The target was N-(5'-phosphoribosyl)anthranilate isomerase from Bacilli.

Target sequence: MVQVKICGLKHETAVRAAVDVGADFLGFVFAHSKRQVSVEQAKQLAQNVPSHVKKVGVFVNEELSSIQHAITEAGLDYVQLHGDESPAFCQQIGVPVIKAFQVISTEDVEQIGAYDCAYYLLDSPAGKYRGGNGETFDWTLTKQYDFLNKRVILAGGLRQDNVQEAIDEVQPTAVDVSSGVETDGEKDVEKIQAFINTVKKGE

Starting nanobody (VHH), numbered sequentially along the chain: QLQLVESGGGLVQAGGSMRLSCAASGSSFIIGMGWHRQAPGKQRELVAAIIGGSTKYDDSVKGRFTISRDNTKNTVYLQMNSLKVEDTAVYYCARIYLGDLLFAKYWGQGTQVTVSS

Modelled complex:
């Protein structure tokens, strides 16, 4: 059963919709981006999330003390490190870590073996993970390495109309979506529901 | 440690052109780099990014601005044509991390671009 992460949440209505339809992880972005939330915003968004839905804070090369502050105040269950954080830095966090890797070539996947994390998130430009009639992108880049006993989260340009193909090709532990469930840069409740339903029913 | 140094800003009349440069040091390979700008009283916003061979532009600058890079010099350029008064801002270079939205980190000091009418 493939799990679903909804990332870049900024508003209570989107959080509630994701929880109600069966999201497994909720992502709150602390790194500089259009999705950035403050620790106080994340705390408010997280306060009524049931315990079976995991709260994830997303950081890029952030100071350890700042990450630990956010963990405590927002009640984060996981920390996602999306920068150049070392294997040693990952061990200092204090909660389970999702380490993200920016996959453009096979060399990008080789570095994963140095890490010991709860999940390994593979992120790529949307065109790198598309199948179908456009430019052909070989999702087998992720299959060239033995992920034995590693939990993989597939990210990067996922949408309702491509996620089942991505799941079939990669067989990840979870899928992650942000912009693929937005309209005009804002989370779209109907797209969130459709995405989660597609993943959960297409097993 | 990665350091980014912008250059090339200054005063230019509307309709004119200007080229910004961002030299990177302290890292031998940077997959993604880009430009943000901050106008007075506004938040820093993405202008353009180059990640690997792909580029992205804010809609307000499409067709007028071009981002490019020279990997041999570890330098990223922003060519700005048909400049408007609204382009007046401090322009910052940043390292860009690929995500569903682009994440920015490691800012330069900024270079002022002033477009006069």
């Amino acid at each position: 059963m493939v799990q679903v992460k909804i990332c870049g949440l900024k508003h209570e209505t989107a959080v509630r919709a994701a929880v109600d339809v069966g999201a497994d992880f909720l992502g709150f972005v602390f790194a500089h981006s259009k999705r950035q939330v403050s620790v106080e915003q994340a705390k408010q968004l997280a306060q009524n999330v049931p315990s079976h839905v995991k709260k994830v804070g997303v950081f890029v090369n952030e100071e350890l003390s700042s990450i630990q502050h956010a963990i405590t105040e927002a009640g984060l269950d996981y920390v996602q490190l999306h920068g150049d954080e070392s294997p040693a830095f990952c061990q200092q966090i204090g909660v389970p870590v999702i380490k993200a890797f920016q996959v453009i070539s096979t060399e990008d996947v080789e570095q994963i073996g140095a890490y010991d994390c709860a999940y390994y998130l593979l992120d790529s430009p949307a065109g790198k993970y598309r199948g179908g009639n456009g430019e052909t992108f070989d999702w087998t880049l992720t299959k060239q390495y033995d992920f034995l006993n590693k939990r993989v989260i597939l990210a990067g340009g996922l949408r309702q109309d491509n996620v089942q193909e991505a799941i079939d090709e990669v067989q990840p532990t979870a899928v992650d979506v942000s912009s693929g469930v937005e309209t005009d840069g804002e989370k779209d409740v109907e797209k969130i529901q459709a995405f989660i339903n597609t993943v959960k029913k297409g097993e | 440690q990665l350091q980014l140094v912008e250059s090339g800003g200054g005063l230019v009349q509307a309709g004119g052109s200007m080229r910004l440069s961002c030299a990177a040091s302290g890292s031998s390979f940077i997959i993604g780099m880009g430009w943000h700008r901050q106008a007075p009283g506004k938040q820093r916003e993405l202008v353009a990014a180059i990640i690997g061979g792909s580029t992205k532009y804010d809609d307000s600058v499409k067709g007028r601005f071009t981002i490019s890079r020279d990997n041999t010099k570890n330098t990223v350029y922003l060519q700005m044509n048909s400049l408007k008064v609204e382009d007046t801002a401090v322009y910052y270079c940043a390292r860009i991390y690929l995500g569903d939205l682009l994440f920015a980190k490691y800012w330069g000091q900024g270079t002022q671009v002033t477009v006069s009418s």

All structures, and every verdict on whether a mutation strengthened, weakened or maintained binding, came from computation rather than measurement.

The first mutant, Y97I in the binder's CDR3, was predicted to be strongly deleterious relative to the starting design. Y97 had lain against target V60, G83, D84 and Q102 and hydrogen-bonded to N61 and D84. The mutant could not be placed on the target with confidence. Isoleucine has neither a broad ring nor a hydroxyl, so it probably could not serve this partly polar patch.

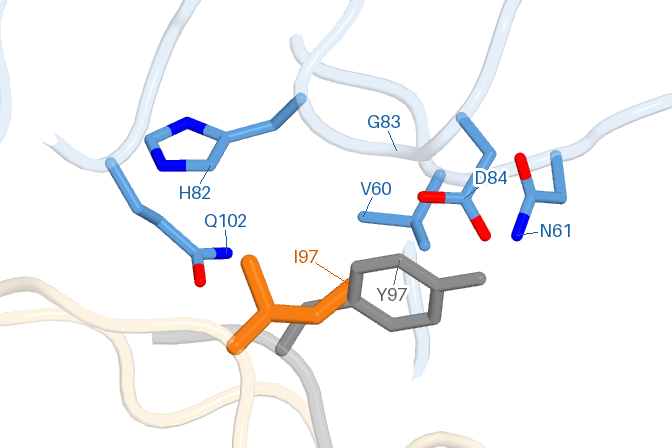
Binder mutation Y97I near target V60, N61, D84 and Q102, with the old side chain in gray, the new one in orange and target residues in blue. These views use one predicted model apiece and draw its polar contacts as dashes; the text counts only contacts that most of the models share.

With A104R in CDR3, computed binding went down sharply, and no reliable pose emerged. Binder A104 had formed a backbone-to-backbone hydrogen bond with target H32. Arginine could in principle make the same bond, so this contact alone did not explain the loss, although the added length or charge may have been hard to accommodate.

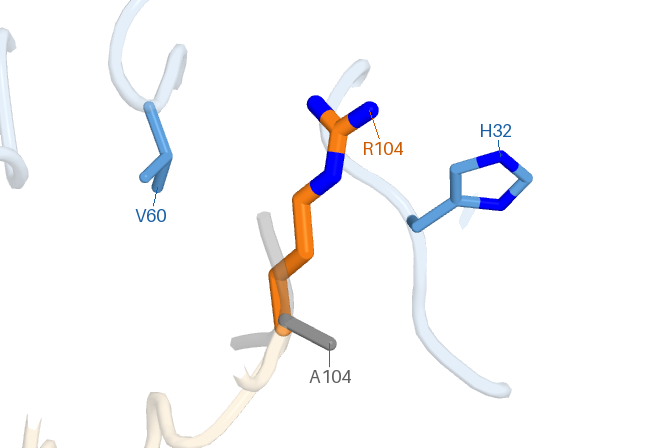
Binder mutation A104R beside target H32 and V60.

The CDR3 mutant K105V scored below the incumbent, still the starting design. Binder K105 had rested against target N61 and formed a salt bridge with E62. The mutant's placement was uncertain, but a short, uncharged valine cannot pair with glutamate, which plausibly accounted for the decline.

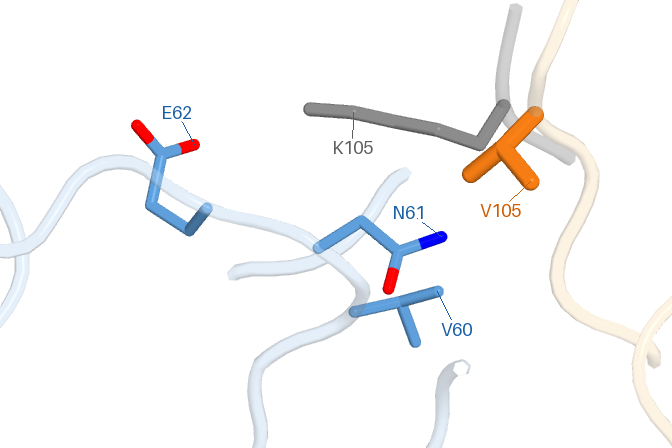
Binder mutation K105V with target V60, N61 and E62.

D100G, also in CDR3, gave a poorer predicted binder. The aspartate had sat against target loop residues S178 and S179, hydrogen-bonding to the backbone of both and making a further bond to S179. No dependable pose was obtained with glycine, which presumably gave up these side-chain bonds and may also have loosened the binder's loop.

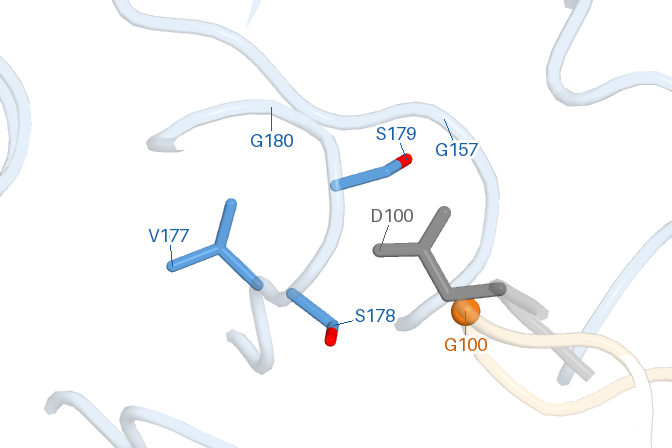
Binder mutation D100G near target G157, S178, S179 and G180.

The CDR3 mutation G99L sent computed binding far down. Binder G99 had only grazed target H82 and D123, so little direct contact was at stake, and the mutant had no trustworthy pose. In the loop as it then lay, there may have been too little room for a side chain, or a need for glycine's backbone freedom.

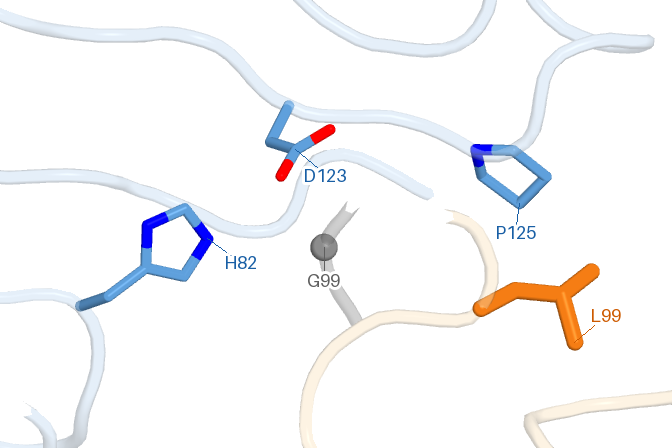
Binder mutation G99L, laid onto the earlier design's pose, with target H82, D123 and P125.

D100S scored far below the incumbent and could not be positioned reliably. Serine is polar, but it is shorter than aspartate and uncharged, and probably could not reproduce the hydrogen bonds to target S178 and S179. The contacts did not explain why it cost more than glycine had.

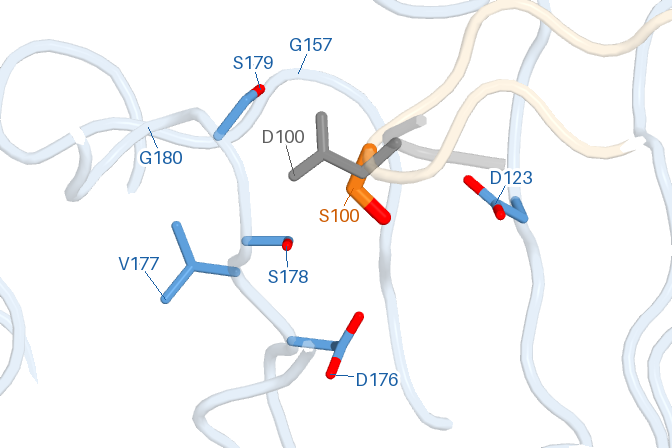
Binder mutation D100S among target D123, D176, S178 and S179.

R95K in CDR3 was predicted to be highly deleterious. Binder R95 had formed a salt bridge with target D84, and the mutant's binding mode was left unresolved. Lysine kept the charge, which suggested that the bridge in this design depended on the reach or hydrogen-bonding geometry of arginine.

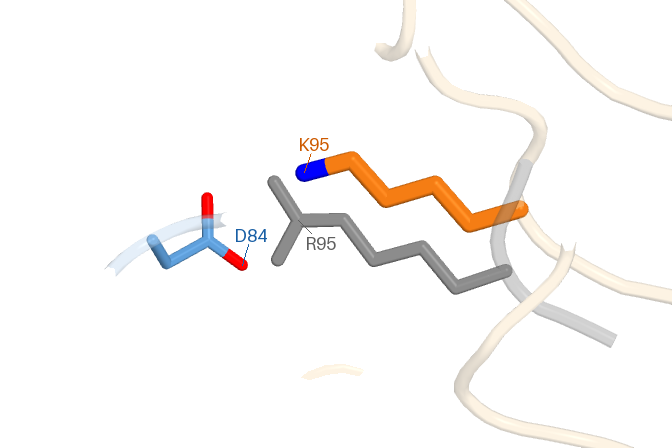
Binder mutation R95K and target D84.

The G99K mutant was a much poorer predicted binder than the incumbent. Glycine had made only glancing contact with target H82 and D123, and the lysine variant yielded no convincing complex. Any attraction to the nearby aspartate was apparently insufficient, and the starting loop seemed as ill suited to a long, charged side chain here as to leucine.

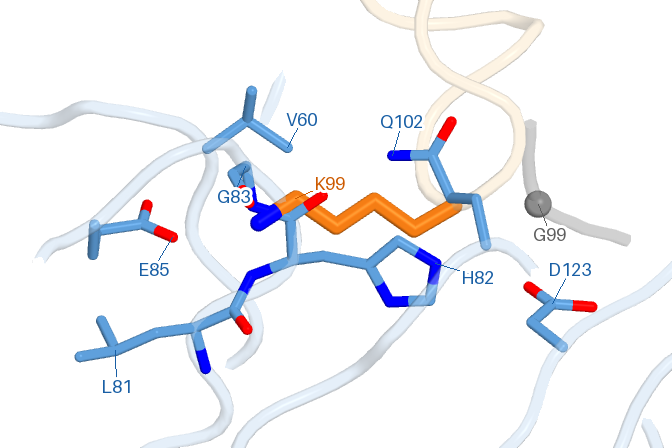
Binder mutation G99K, laid onto the earlier design's pose, with target H82, E85, Q102 and D123.

With F103L in CDR3, computed binding went up, and this mutant became the incumbent. F103 had contacted target V29, S33, V60 and H82, whereas leucine kept V60 and H82 and exchanged the other two for A31. Nearby, binder L101 traded its packing against target R35 for C7 and V29, and binder D100 gained a backbone hydrogen bond to target R35. The smaller hydrophobic side chain may have let the neighboring residues settle more favorably.

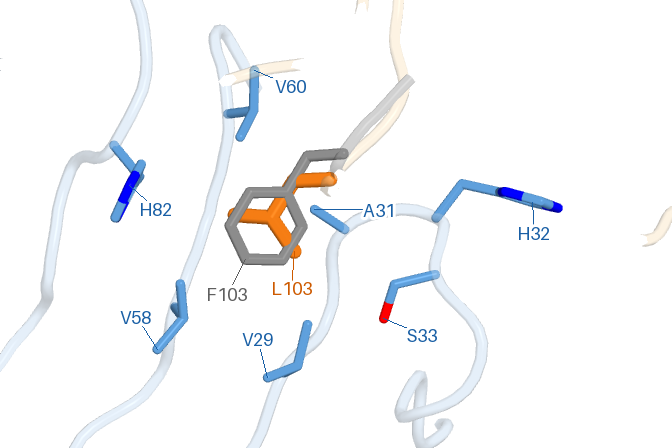
Binder mutation F103L among target V29, A31, S33, V60 and H82.

L102G, made in CDR3 of the F103L design, scored below that incumbent. Binder L102 had just brushed target H32 and S33, and glycine was similarly marginal to these and to R35. Backbone hydrogen bonds appeared from binder G99 to target D123 and from binder L101 to target R35, while binder L103 lost its contact with target A31. These shifts did not clearly explain the decline, which may have reflected a more flexible loop.

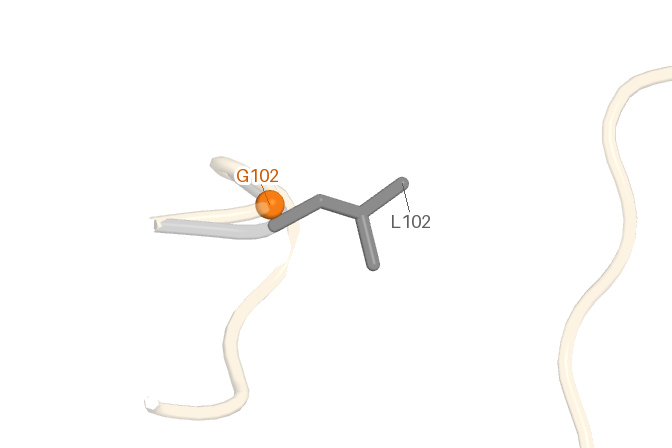
Binder mutation L102G, with no target residue close enough to be drawn.

D100Y was predicted to be deleterious. Tyrosine lay against target H82, D123, A155, D176 and S178 and hydrogen-bonded to D176, but the bonds that the aspartate residue had made to R35, S178 and S179 were gone. Binder L98 also lost its backbone hydrogen bond to target H82, and binder K105 its packing against target N61. In this background, the ring's broader contact apparently did not repay those losses.

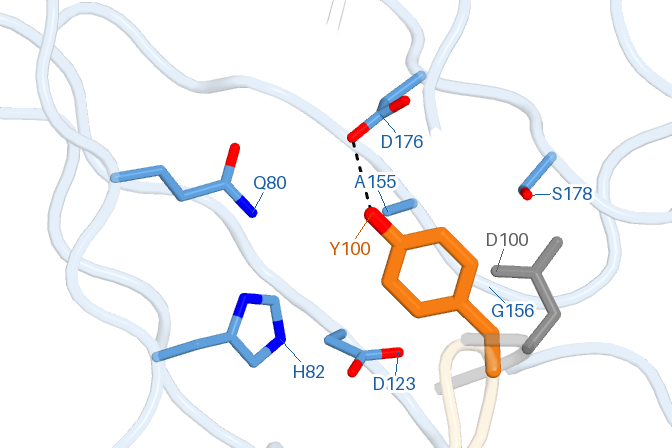
Binder mutation D100Y among target H82, D123, A155, D176 and S178.

Computed binding went down steeply with the CDR3 mutation Y106N. Binder Y106 had both leaned on target N61 and hydrogen-bonded to it, and the mutant could not be modelled on the target with any certainty. Asparagine can form hydrogen bonds too, but it probably lacked the reach and flat surface that tyrosine had offered.

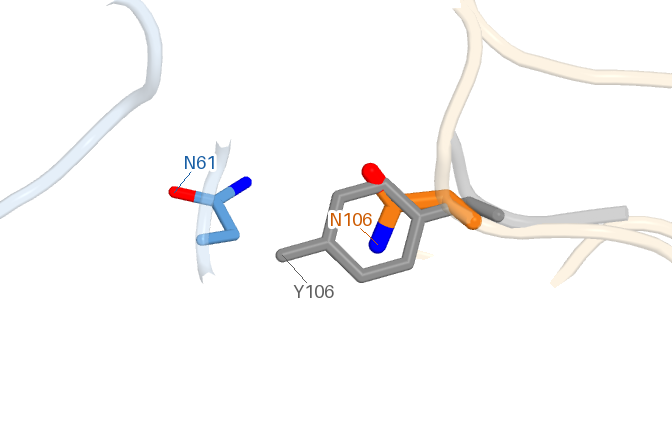
Binder mutation Y106N beside target N61.

The double mutant combining G99A and Y106I scored far below the incumbent, and its pose was undetermined. Binder G99 had been in faint contact with target D123 and S124, while binder Y106 had supplied a hydrogen bond to target N61 that an isoleucine side chain cannot make. Given the Y106N result, removing the tyrosine was a plausible cause, but the effects of the two mutations could not be separated.

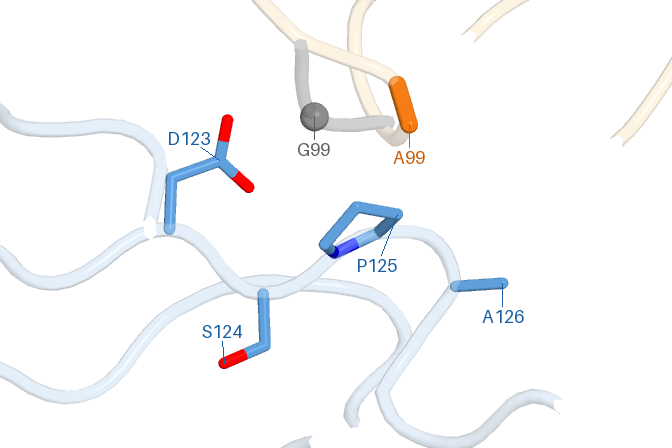
Binder mutation G99A near target D123, S124, P125 and A126.

Together, I31P in CDR1 and L98S in CDR3 gave a far better predicted binder, which became the incumbent with F103L retained. Binder I31 had rested on target I104, whereas proline only skimmed Q102 and I104. Binder L98 had lain against target Q102, S124 and P125, with a backbone hydrogen bond to H82; serine instead sat against H82 and hydrogen-bonded to D123. Elsewhere, binder I51 in CDR2 met target P125, and binder L101 gained a backbone hydrogen bond to target R35. Packing was lost between binder D100 and target S179 and between binder K105 and target N61. A small hydroxyl-bearing side chain suits a site lined by histidine and aspartate, and proline may have stiffened CDR1, but neither mutation was tested alone, so the gain belonged to the pair.

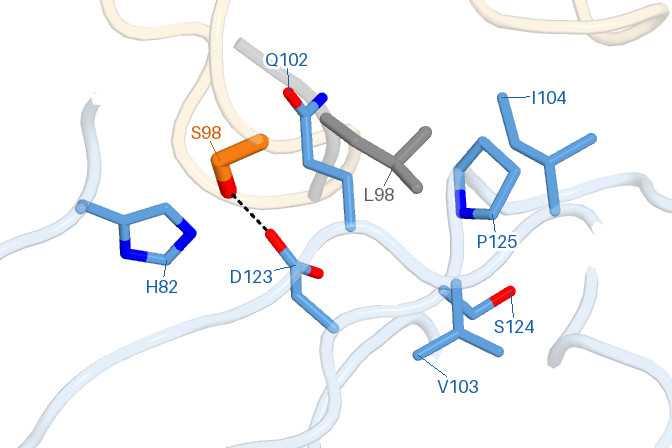
Binder mutation L98S with target H82, Q102, D123, S124 and P125.

On this new incumbent, D100Y was predicted to be neutral and was not kept. Tyrosine again replaced the hydrogen bonds to target R35, S178 and S179 with one to D176, and it spread across H82, D123, A155, G156, D176, V177 and S178. The only loss elsewhere was the contact of binder L101 with target V29. The ring's somewhat wider footprint may now have balanced the missing bonds, so the cost of this mutation appeared to depend on the surrounding sequence.

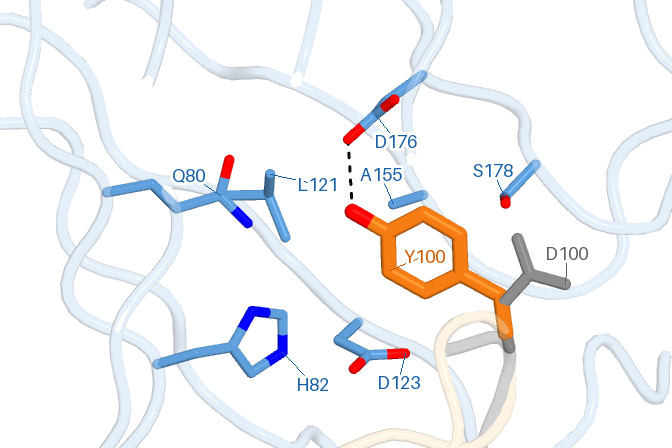
Binder mutation D100Y near target H82, D123, A155, D176 and S178.

R95S left computed binding about where it was, and the incumbent kept its arginine. By this stage binder R95 scarcely reached target D84, and serine made no persistent contact with the target. Binder P31, S54 and K105 gained packing against target Q102, P125 and N61, respectively, while K105 lost a hydrogen bond to the backbone of target V60. The contrast with R95K probably arose because the salt bridge of the starting design had already lapsed, leaving little to lose.

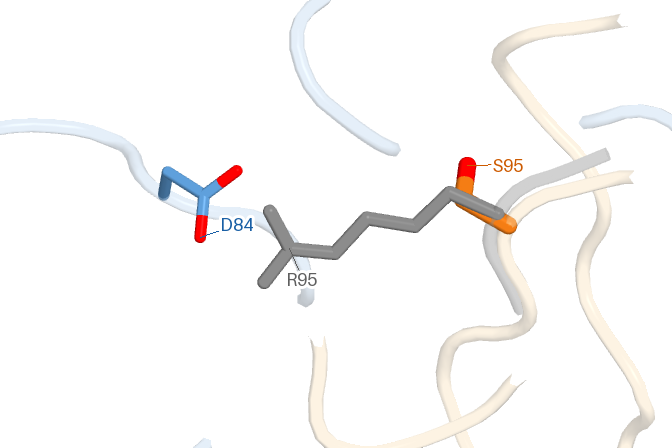
Binder mutation R95S and target D84.

G99L, now made alongside I31P, L98S and F103L, was predicted to be beneficial and was carried forward as the new incumbent. Glycine had lightly touched target D123 and P125, and leucine itself formed no stable contact with the target. Instead, binder S54, L102 and K105 came to rest against target P125, K34 and N61, respectively, while binder L103 left target A31. The benefit was therefore probably indirect, through the shape of the loop. The same mutation had been strongly deleterious in predictions for the starting design, which suggested that the intervening changes had made room for it.

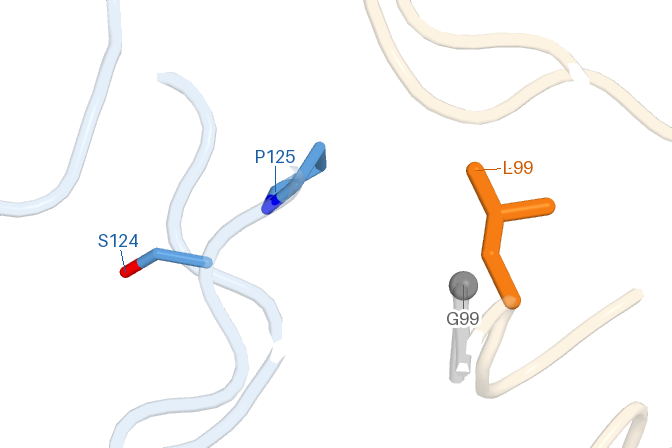
Binder mutation G99L near target S124 and P125.

The A104H mutant scored level with the incumbent and was not adopted. Histidine preserved alanine's backbone-to-backbone hydrogen bond with target H32, added another bond to that residue's backbone, and lay against H32 and S33. Binder R95 regained its salt bridge with target D84, and binder framework residue D59 was no longer close to the like charge of target D184. However, binder K105 and W107 lost their packing against target N61 and H32, respectively, so gains and losses may have cancelled. A larger residue could evidently fit here, and the earlier A104R result may have been specific to arginine or to the starting background.

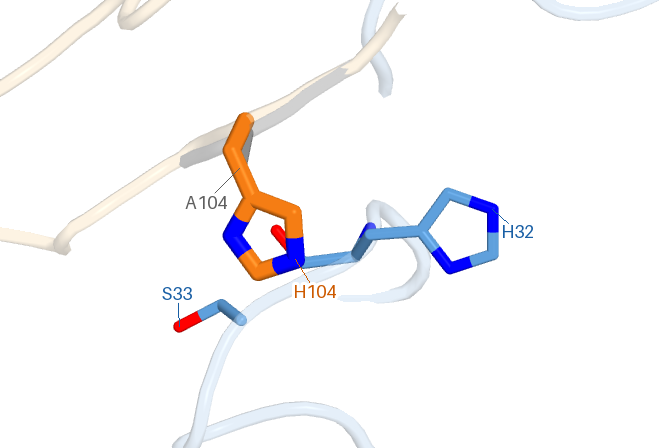
Binder mutation A104H beside target H32 and S33.

The best design overall carried I31P, L98S, G99L and F103L. It was a far better predicted binder than the starting nanobody, and its interface was modelled with confidence.

Final sequence: QLQLVESGGGLVQAGGSMRLSCAASGSSFIPGMGWHRQAPGKQRELVAAIIGGSTKYDDSVKGRFTISRDNTKNTVYLQMNSLKVEDTAVYYCARIYSLDLLLAKYWGQGTQVTVSS

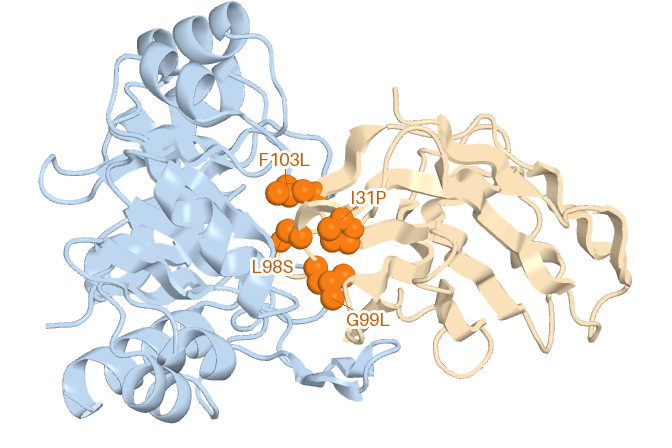
The whole final complex, with the target in pale blue, the binder in pale orange and the side chains that differ from the start as orange spheres.

Against this target, the predictions favored an interface carried mainly by CDR3, with support from binder I51 and S54 at target P125 and from binder W107 at target H32. They favored tyrosine at binder position 97, covering target V60, H82, G83 and D84 and hydrogen-bonding to N61 and D84, together with lysine at 105 and tyrosine at 106 around target N61. Aspartate at binder position 100 suited the target's S178 and S179 loop despite the like charge of nearby D176, and tyrosine matched it only in the later background. Leucine was preferred to phenylalanine at binder position 103, against target V60 and H82, while binder L101 and L102 covered target C7, S178 and K34. Serine at binder position 98, bonded to target D123, was favored in combination with proline at 31. Binder position 104 held target H32 through its backbone and accepted alanine or histidine.

On the binder, the predictions disfavored the smaller, nonaromatic replacements tried at 97 and 106, glycine or serine at 100, glycine at 102, arginine at 104 and valine at 105. Positions 95 and 99 depended on context: arginine at 95 seemed to matter while it bridged to target D84, and leucine at 99 was favored only once I31P, L98S and F103L were in place.